Antibody substitutions against bacterial ribosomal protein bS6

The binder, an antibody Fv, covers one face of a helix and the neighbouring strands of bS6, a small ribosomal subunit protein. This surface mixes charged side chains with hydrophobic patches. Every structure and binding outcome here is computed, not measured.

Target: MKKYEIMYILNANIDEETRKQVMERLHGFILANGDKIVEVNEKDWGLRDLAYEINFQSKGYYVVLTVEAENDLGVKEFERQCRIDTQNVLREMTVAL

Starting design: VH: QVQLVQSGGGVVQPGRSLKLSCLASGYGFDVPVINWVKQRPGRGLEWIGRIARKNGITHYNQDFKDRFTISRDKSKNTLYLQMNSLRPEDTAVYYCARETVSYLADWGQGTLVTVSS VL: DIQMTQSPSTLSASVGDRVTITCKASENIRSFLSWYQQKPGKAPKLLIYGASSLQTGVPSRFSGSGSGTDFTLTISSLQPDDFATYYCGQSDKDPWTFGQGTKVEVK

In silico complex, binder last:
């Protein structure tokens, strides 16, 4: 069993309901691989200033996931989906722990 | 909100088969993982297994794996529970439930299956 | 498989009472513990997830606590709508397993 930490940044302009739907869809790619999301941390993060502008925006909504998995296939699919969803996802970064 | 509408139950004789359906509807996003849960009359809840809707990956409780198959319709947001070689102890209400981050957030209304001669 | 043991099996209470239901896991399940409410003829309804997080739309009189193996559901002031059967469930390891239920009934 391996552990991953994933930070992803959502477009600050999407409303709360849409943000929840985007998060559930993205998390679904990890869950569908049989992986476990141990923690979804929005409380310590959330809306924050970006270190630099992304798509002419200076703010983002930060989310940090802790994931347990037997392989990296779910995490890789999550990364791929984040790259495709350019309207909602500003950045994604994954670190093996 | 996501709604889960179940169908396909009924009364059948021992040894026969049934296929239960679970249609997910509501918002415009995919429902990623559906679980099936059994509840015998007057008893608790028993997890059967789950399926990831998008890629079809399944996980089963070993107690059910030899007779029950979870599947999906690729063209619809519909999940199935195929039950084979039914026994009287399979008489129960069967639920489908939407998984979100390892919890069963939304449940279908349940489908009664009665196995009796 | 992880055995989930609820106590009590049945609880008689009056409107306004503080109700406490316990759930013990046979192994450490961290905080992967949920509480469900079920009324006769209805599907279970999620109340608490992650041991202590309140599901949207659930009244604040419901609360959950615990981690590891010992968990508690509390109803601070029982209401008529709360007479039901309550189940705990663990989702830390497959197969997911549930307690056998606690029926809360009118005294």
């Amino acid at each position: 069993m391996k552990k991953y930490e994933i930070m992803y940044i959502l477009n600050a302009n999407i409303d709360e309901e849409t943000r929840k739907q985007v998060m559930e869809r993205l998390h679904g790619f990890i869950l569908a691989n049989g992986d476990k999301i141990v923690e979804v941390n929005e409380k310590d993060w959330g809306l924050r200033d970006l270190a630099y502008e992304i798509n002419f925006q200076s703010k983002g909504y930060y989310v940090v996931l802790t994931v347990e998995a037997e392989n990296d296939l779910g995490v890789k699919e999550f990364e791929r989906q984040c790259r495709i969803d350019t309207q909602n996802v500003l950045r994604e970064m994954t670190v093996a722990l | 909100q996501v709604q889960l509408v179940q169908s396909g139950g009924g009364v059948v004789q021992p040894g026969r088969s049934l296929k239960l359906s679970c249609l997910a509807s509501g918002y415009g996003f995919d429902v990623p993982v559906i679980n099936w849960v059994k509840q015998r009359p007057g008893r608790g809840l028993e997890w059967i297994g789950r399926i990831a809707r998008k890629n079809g990956i399944t996980h089963y409780n070993q107690d059910f794996k030899d007779r029950f198959t979870i599947s999906r319709d690729k063209s619809k947001n519909t999940l199935y529970l195929q039950m084979n070689s039914l026994r009287p102890e399979d008489t129960a209400v069967y639920y489908c439930a939407r998984e979100t981050v390892s919890y069963l957030a939304d449940w279908g209304q349940g489908t009664l299956v009665t196995v009796s001669s | 498989d992880i055995q989930m043991t609820q106590s009590p099996s049945t609880l008689s209470a009056s409107v306004g009472d503080r109700v406490t239901i316990t759930c013990k896991a046979s192994e450490n399940i961290r905080s992967f513990l949920s509480w469900y409410q079920q009324k006769p003829g209805k599907a279970p309804k999620l109340l608490i997830y992650g041991a202590s997080s309140l599901q949207t739309g659930v009244p604040s009189r419901f609360s959950g606590s615990g981690s590891g193996t010992d968990f508690t559901l509390t109803i601070s002031s029982l209401q008529p709508d709360d007479f039901a059967t309550y189940y705990c469930g663990q989702s830390d390891k497959d197969p997911w397993t549930f307690g056998q239920g606690t029926k809360v009934e009118v005294k």

HC and LC mark the binder's heavy and light chains, each numbered sequentially; residues without a chain label are the target's. Each round modifies the baseline, the best design so far, which changes only when a variant beats it.

Round 1. Is the variant with HC Val31Gly, Ala52Asn and Val101Ser a stronger binder? HC Val31 has no consistent contact, HC Ala52 rests against Ala32, and HC Val101 against Ile37 and Val40.

Result: No, it is predicted to be far weaker, with no reliable binding position. Making two hydrophobic contacts polar may be responsible, but the three effects cannot be separated.

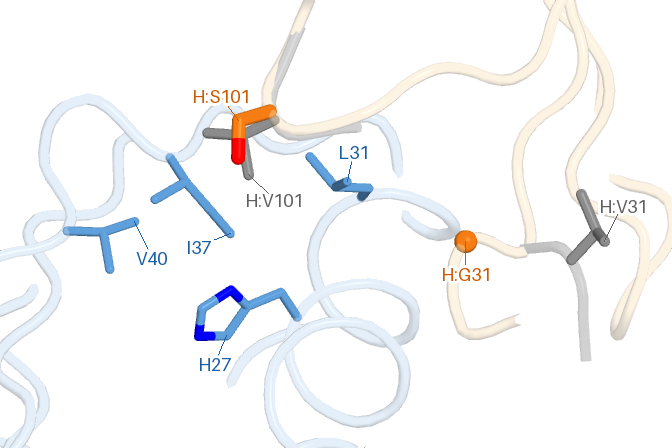
HC Val101Ser and Val31Gly overlaid on the baseline pose near His27, Leu31, Ile37 and Val40, with old side chains gray, new ones orange and target residues blue. These views use one predicted model apiece and draw its polar contacts as dashes; the text counts only contacts that most of the models share.

Round 2. If only improved binders qualify, does HC Tyr27Phe with LC Arg30Trp and Phe32Leu make the cut? HC Tyr27 grazes Gln21, LC Arg30 forms a salt bridge with Glu68, and LC Phe32 lies against Lys36 and Val38.

Result: It doesn't; predicted binding drops sharply, and the docking becomes uncertain. Tryptophan cannot form the salt bridge, though any of the three substitutions could contribute.

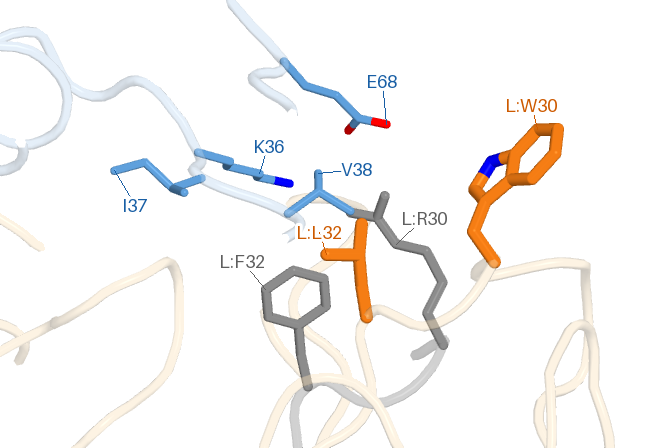
LC Phe32Leu and Arg30Trp with Lys36, Ile37, Val38 and Glu68.

Round 3. How does LC Arg30Lys alone affect the favourability of binding? The arginine pairs with Glu68.

Result: It goes down steeply in the prediction, and no dependable pose emerges. Lysine keeps the positive charge, so arginine's longer reach and forked hydrogen-bonding tip probably matter.

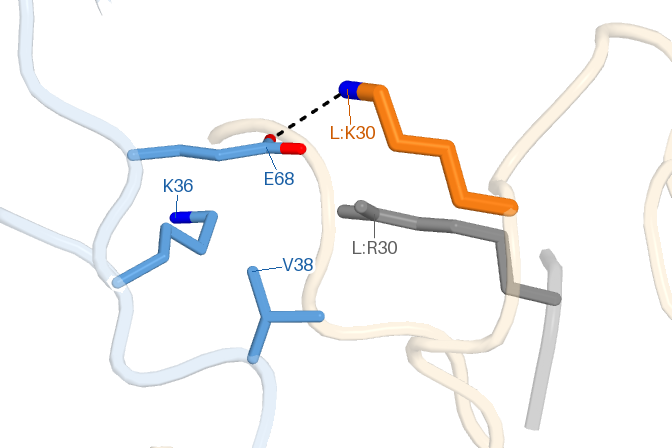
LC Arg30Lys with Lys36, Val38 and Glu68.

Round 4. Is HC Ile57Val with LC Arg30Gln and Ser91Thr worth synthesizing for tighter binding? HC Ile57 makes no regular contact, LC Arg30 bridges to Glu68, and LC Ser91 has a backbone hydrogen bond with Lys36.

Result: No, it is expected to bind far worse, and its placement is unresolved. Losing the arginine could suffice, given round 3, so the other two substitutions remain unjudged.

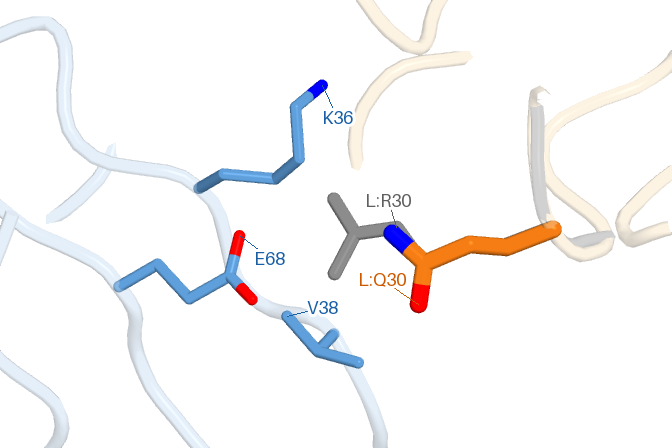
LC Arg30Gln overlaid on the baseline pose near Lys36, Val38 and Glu68.

Round 5. Does LC Phe32Asp raise, lower or preserve binding? The phenyl ring covers Lys36 and Val38.

Result: It lowers predicted binding greatly, leaving no trustworthy pose. Aspartate might complement lysine's charge, but this spot seems to need a ring against valine and lysine's hydrocarbon stem.

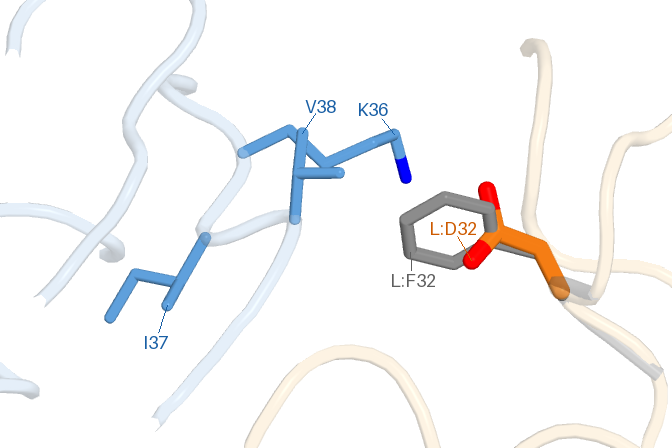
LC Phe32Asp overlaid on the baseline pose near Lys36, Ile37 and Val38.

Round 6. Is HC Phe29Val an upgrade? The phenylalanine only brushes Glu24.

Result: No, more of a predicted sidegrade, so the baseline stays. Valine meets Gln21 instead, apparently trading one minor contact for another.

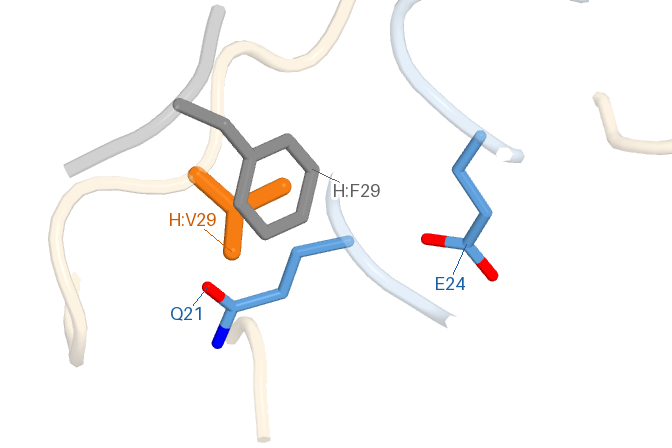
HC Phe29Val with Gln21 and Glu24.

Round 7. Is the LC Ser91Asp variant a stronger binder? The serine makes a backbone hydrogen bond with Lys36.

Result: No, it is modelled to bind about as well and is not kept. Aspartate retains that bond and adds a salt bridge to Lys36, while HC Tyr27 settles against Gln21. The cost of stripping water from the charges may cancel the gain.

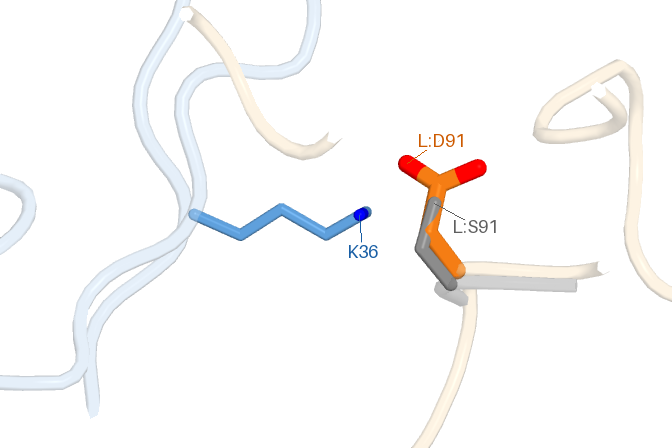
LC Ser91Asp with Lys36.

Round 8. With a budget only for improved binders, does HC Pro32Ser qualify? The proline sits against Gly28 in the helix.

Result: It qualifies; predicted binding goes up, and it becomes the baseline. Serine holds no lasting contact, and HC Ser102 loses its hydrogen bond to Lys36. However, HC Tyr27 now lies against Gln21 and Arg25, and HC Asp30 forms a salt bridge with Arg25. Removing proline's backbone constraint plausibly lets this loop fit the helix better.

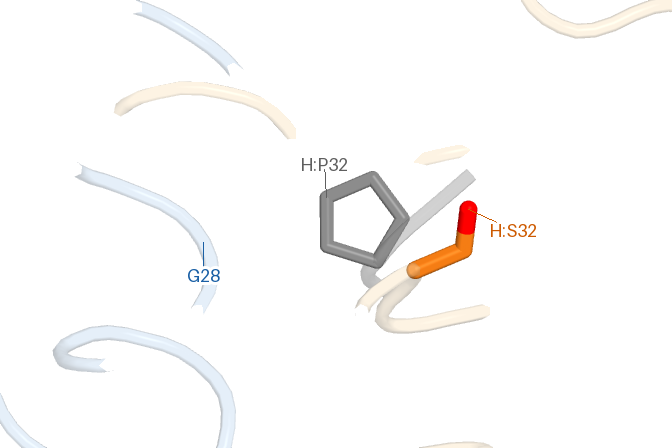
HC Pro32Ser with Gly28.

Round 9. What does HC Asp30Tyr do to the favourability of binding? The aspartate holds the new salt bridge with Arg25.

Result: It goes down in the model. Tyrosine reaches the target's Phe29, and HC Lys54 gains a salt bridge with Glu77, but these apparently do not repay the lost pairing with Arg25.

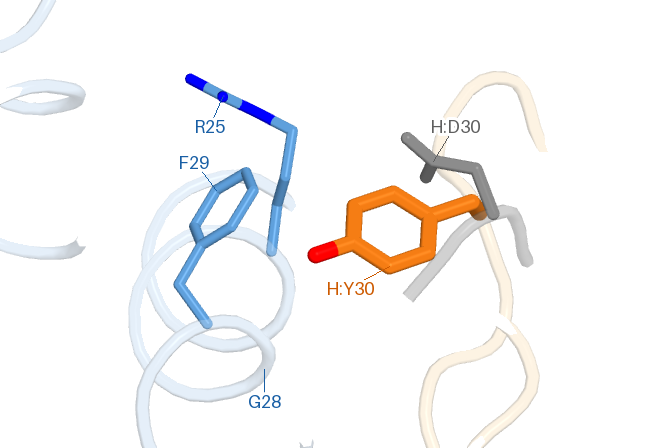
HC Asp30Tyr with Arg25, Gly28 and Phe29, the old binder overlaid on the new pose.

Round 10. Is HC Asp30Tyr together with HC Lys54Phe and Thr58Ile worth making? HC Asp30 pairs with Arg25, HC Lys54 leans on the target's Phe29, and HC Thr58 has no regular contact.

Result: No, predicted binding is much worse, with no convincing pose. The Arg25 pairing is removed again, and phenylalanine cannot form the Glu77 bridge seen in round 9. That may explain the steeper fall, though neither added substitution is tested alone.

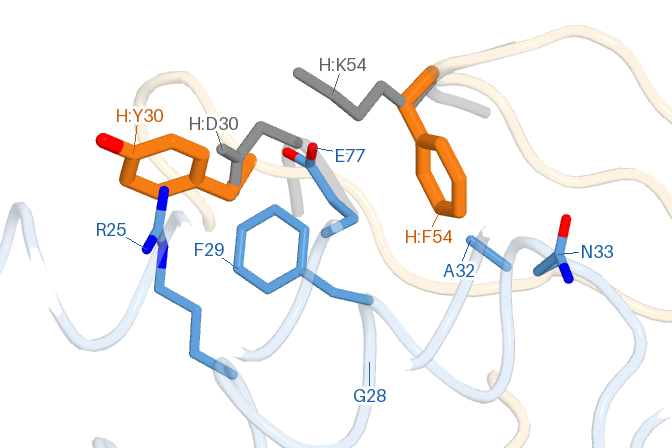
HC Lys54Phe and Asp30Tyr overlaid on the baseline pose near Arg25, Phe29, Ala32 and Glu77.

Round 11. Does HC Arg98Met raise, lower or preserve binding? The arginine forms a salt bridge with Glu24.

Result: It lowers predicted binding. Methionine finds no stable contact; it is long but uncharged, which suggests that Glu24 needs a positive partner.

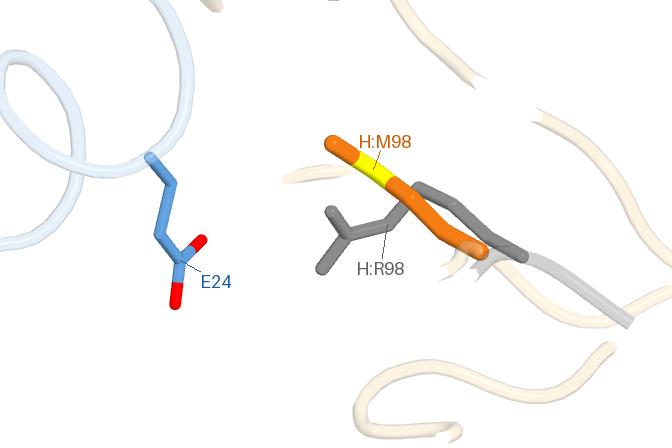
HC Arg98Met with Glu24.

Round 12. Is HC Val33Ala an upgrade? The valine nestles against Leu31.

Result: No, a large predicted downgrade, with the binder's position left in doubt. Removing two methyl groups probably opens a gap at a close hydrophobic contact.

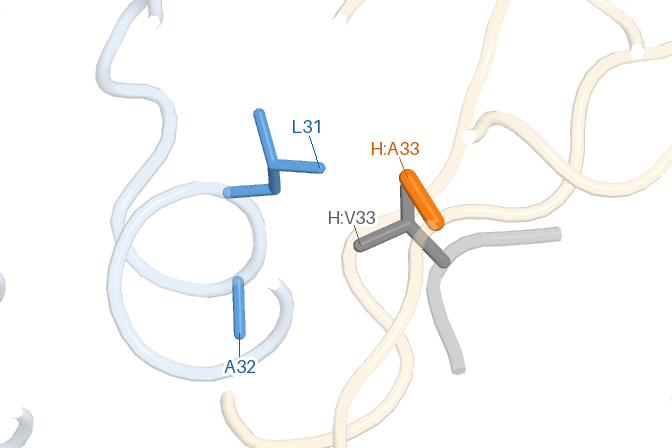
HC Val33Ala with Leu31 and Ala32.

Round 13. Do HC Tyr27Ala, HC Ser102Leu and LC Asp92Glu make a stronger binder? HC Tyr27 covers Gln21 and Arg25, HC Ser102 skims Leu31 and Lys36, and LC Asp92 just reaches Lys36.

Result: No, a far weaker one is predicted, and it has no reliable pose. Losing the ring on the helix and crowding Lys36 with larger side chains are both possible causes.

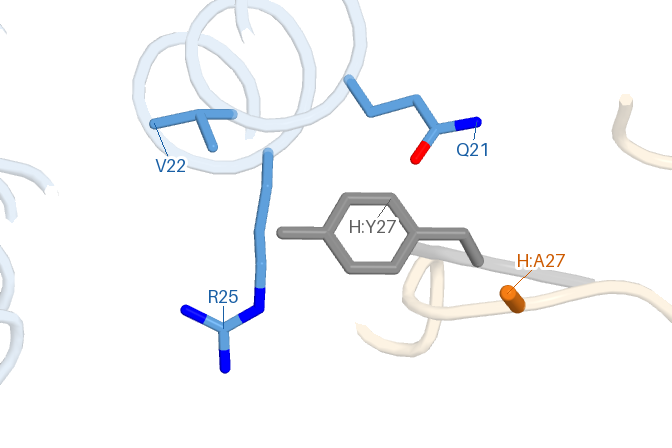
HC Tyr27Ala with Gln21, Val22 and Arg25.

Round 14. Does LC Phe32Trp qualify as an improvement? The phenylalanine lies over Lys36 and Val38.

Result: It doesn't; computed binding falls heavily and the docking is uncertain. Tryptophan is aromatic too, but may be too bulky. With round 5, this suggests that both size and hydrophobicity matter here.

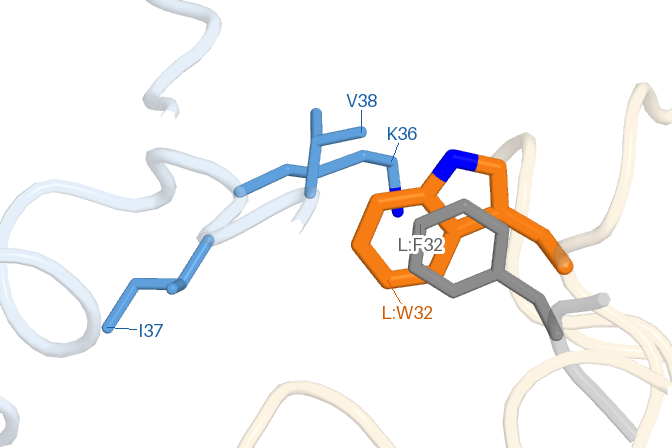
LC Phe32Trp with Lys36, Ile37 and Val38.

Round 15. How do HC Ser32Phe, Lys54Phe and Thr58Ile affect the favourability of binding? HC Lys54 touches the target's Phe29, while HC Ser32 and Thr58 have no persistent contacts.

Result: It goes up in the prediction, and all three enter the baseline. HC Phe54 contacts Phe29, Ala32 and Glu77, and HC Asn55 now meets Ala32; HC Phe32 and Ile58 still lack regular partners. Broader nonpolar coverage is a plausible reason, but no single substitution can be credited. Two also appeared in round 10, so their value seems to depend on context, perhaps on keeping HC Asp30.

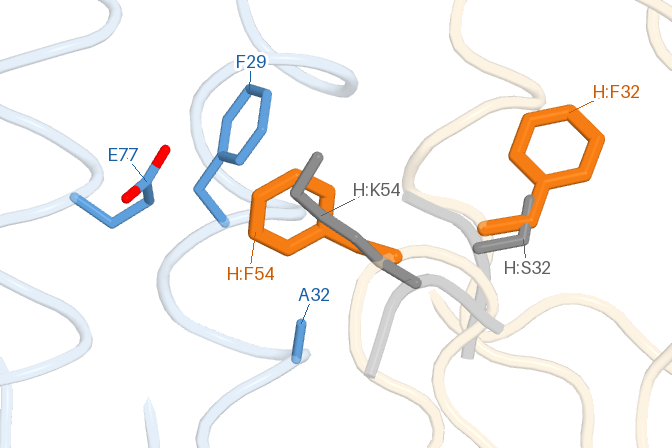
HC Lys54Phe and Ser32Phe with the target's Phe29, Ala32 and Glu77.

Round 16. Is LC Asp94Asn worth synthesizing for tighter binding? The aspartate has no consistent target contact.

Result: Yes, likely worth it; predicted binding improves, and it joins the baseline. Asparagine has no regular contact either, but HC Arg50 gains a hydrogen bond to the Leu31 backbone. Removing a negative charge may free that arginine, though the contacts do not establish this.

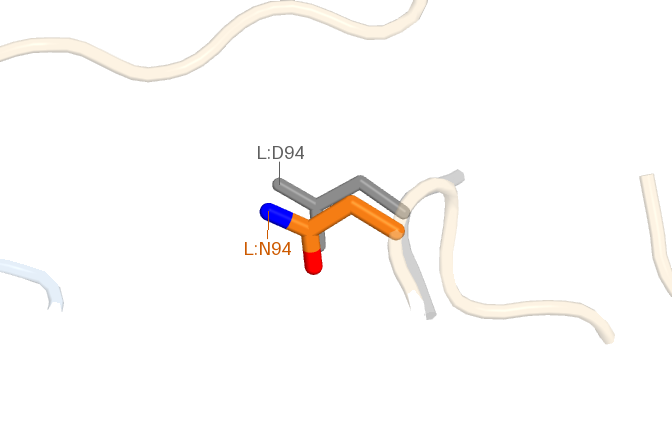
LC Asp94Asn, with no target residue close enough to be drawn.

The best design carries HC Pro32Phe (by way of serine), HC Lys54Phe, HC Thr58Ile and LC Asp94Asn. It is predicted to bind far better than the start, with a confidently modelled interface.

Final design: VH: QVQLVQSGGGVVQPGRSLKLSCLASGYGFDVFVINWVKQRPGRGLEWIGRIARFNGIIHYNQDFKDRFTISRDKSKNTLYLQMNSLRPEDTAVYYCARETVSYLADWGQGTLVTVSS VL: DIQMTQSPSTLSASVGDRVTITCKASENIRSFLSWYQQKPGKAPKLLIYGASSLQTGVPSRFSGSGSGTDFTLTISSLQPDDFATYYCGQSDKNPWTFGQGTKVEVK

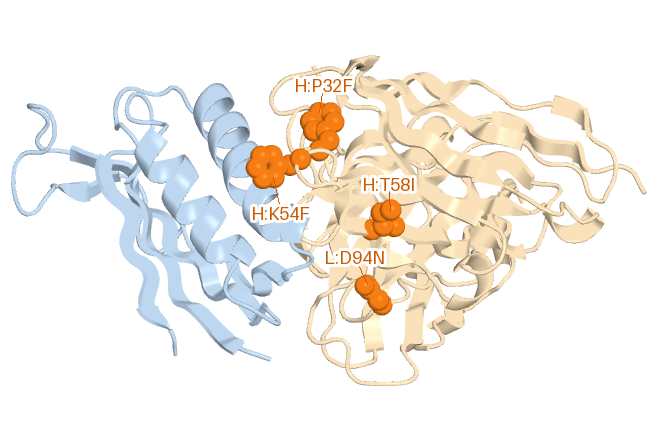
The whole final complex, with the target pale blue, the binder pale orange and side chains that differ from the start as orange spheres.

The predictions favor three charge pairs: LC Arg30 with Glu68, HC Arg98 with Glu24, and HC Asp30 with Arg25. They also favor closely sized hydrophobic side chains, HC Val33 on Leu31 and LC Phe32 on Lys36 and Val38. Less directly supported are HC Tyr27 along the helix, HC Val31 and Phe54 by the target's Phe29, HC Ala52 on Ala32, and HC Val101 on Ile37 and Val40. Backbone hydrogen bonds link HC Arg50 to Leu31, HC Asn55 to Ala32, and LC Ser91 and Asp92 to Lys36.

Away from these contacts, the predictions favor replacing proline at HC 32 and using neutral asparagine at LC 94. They argue against breaking the charge pairs, shrinking HC Val33, or trusting similar-looking replacements such as lysine at LC 30 and tryptophan at LC 32.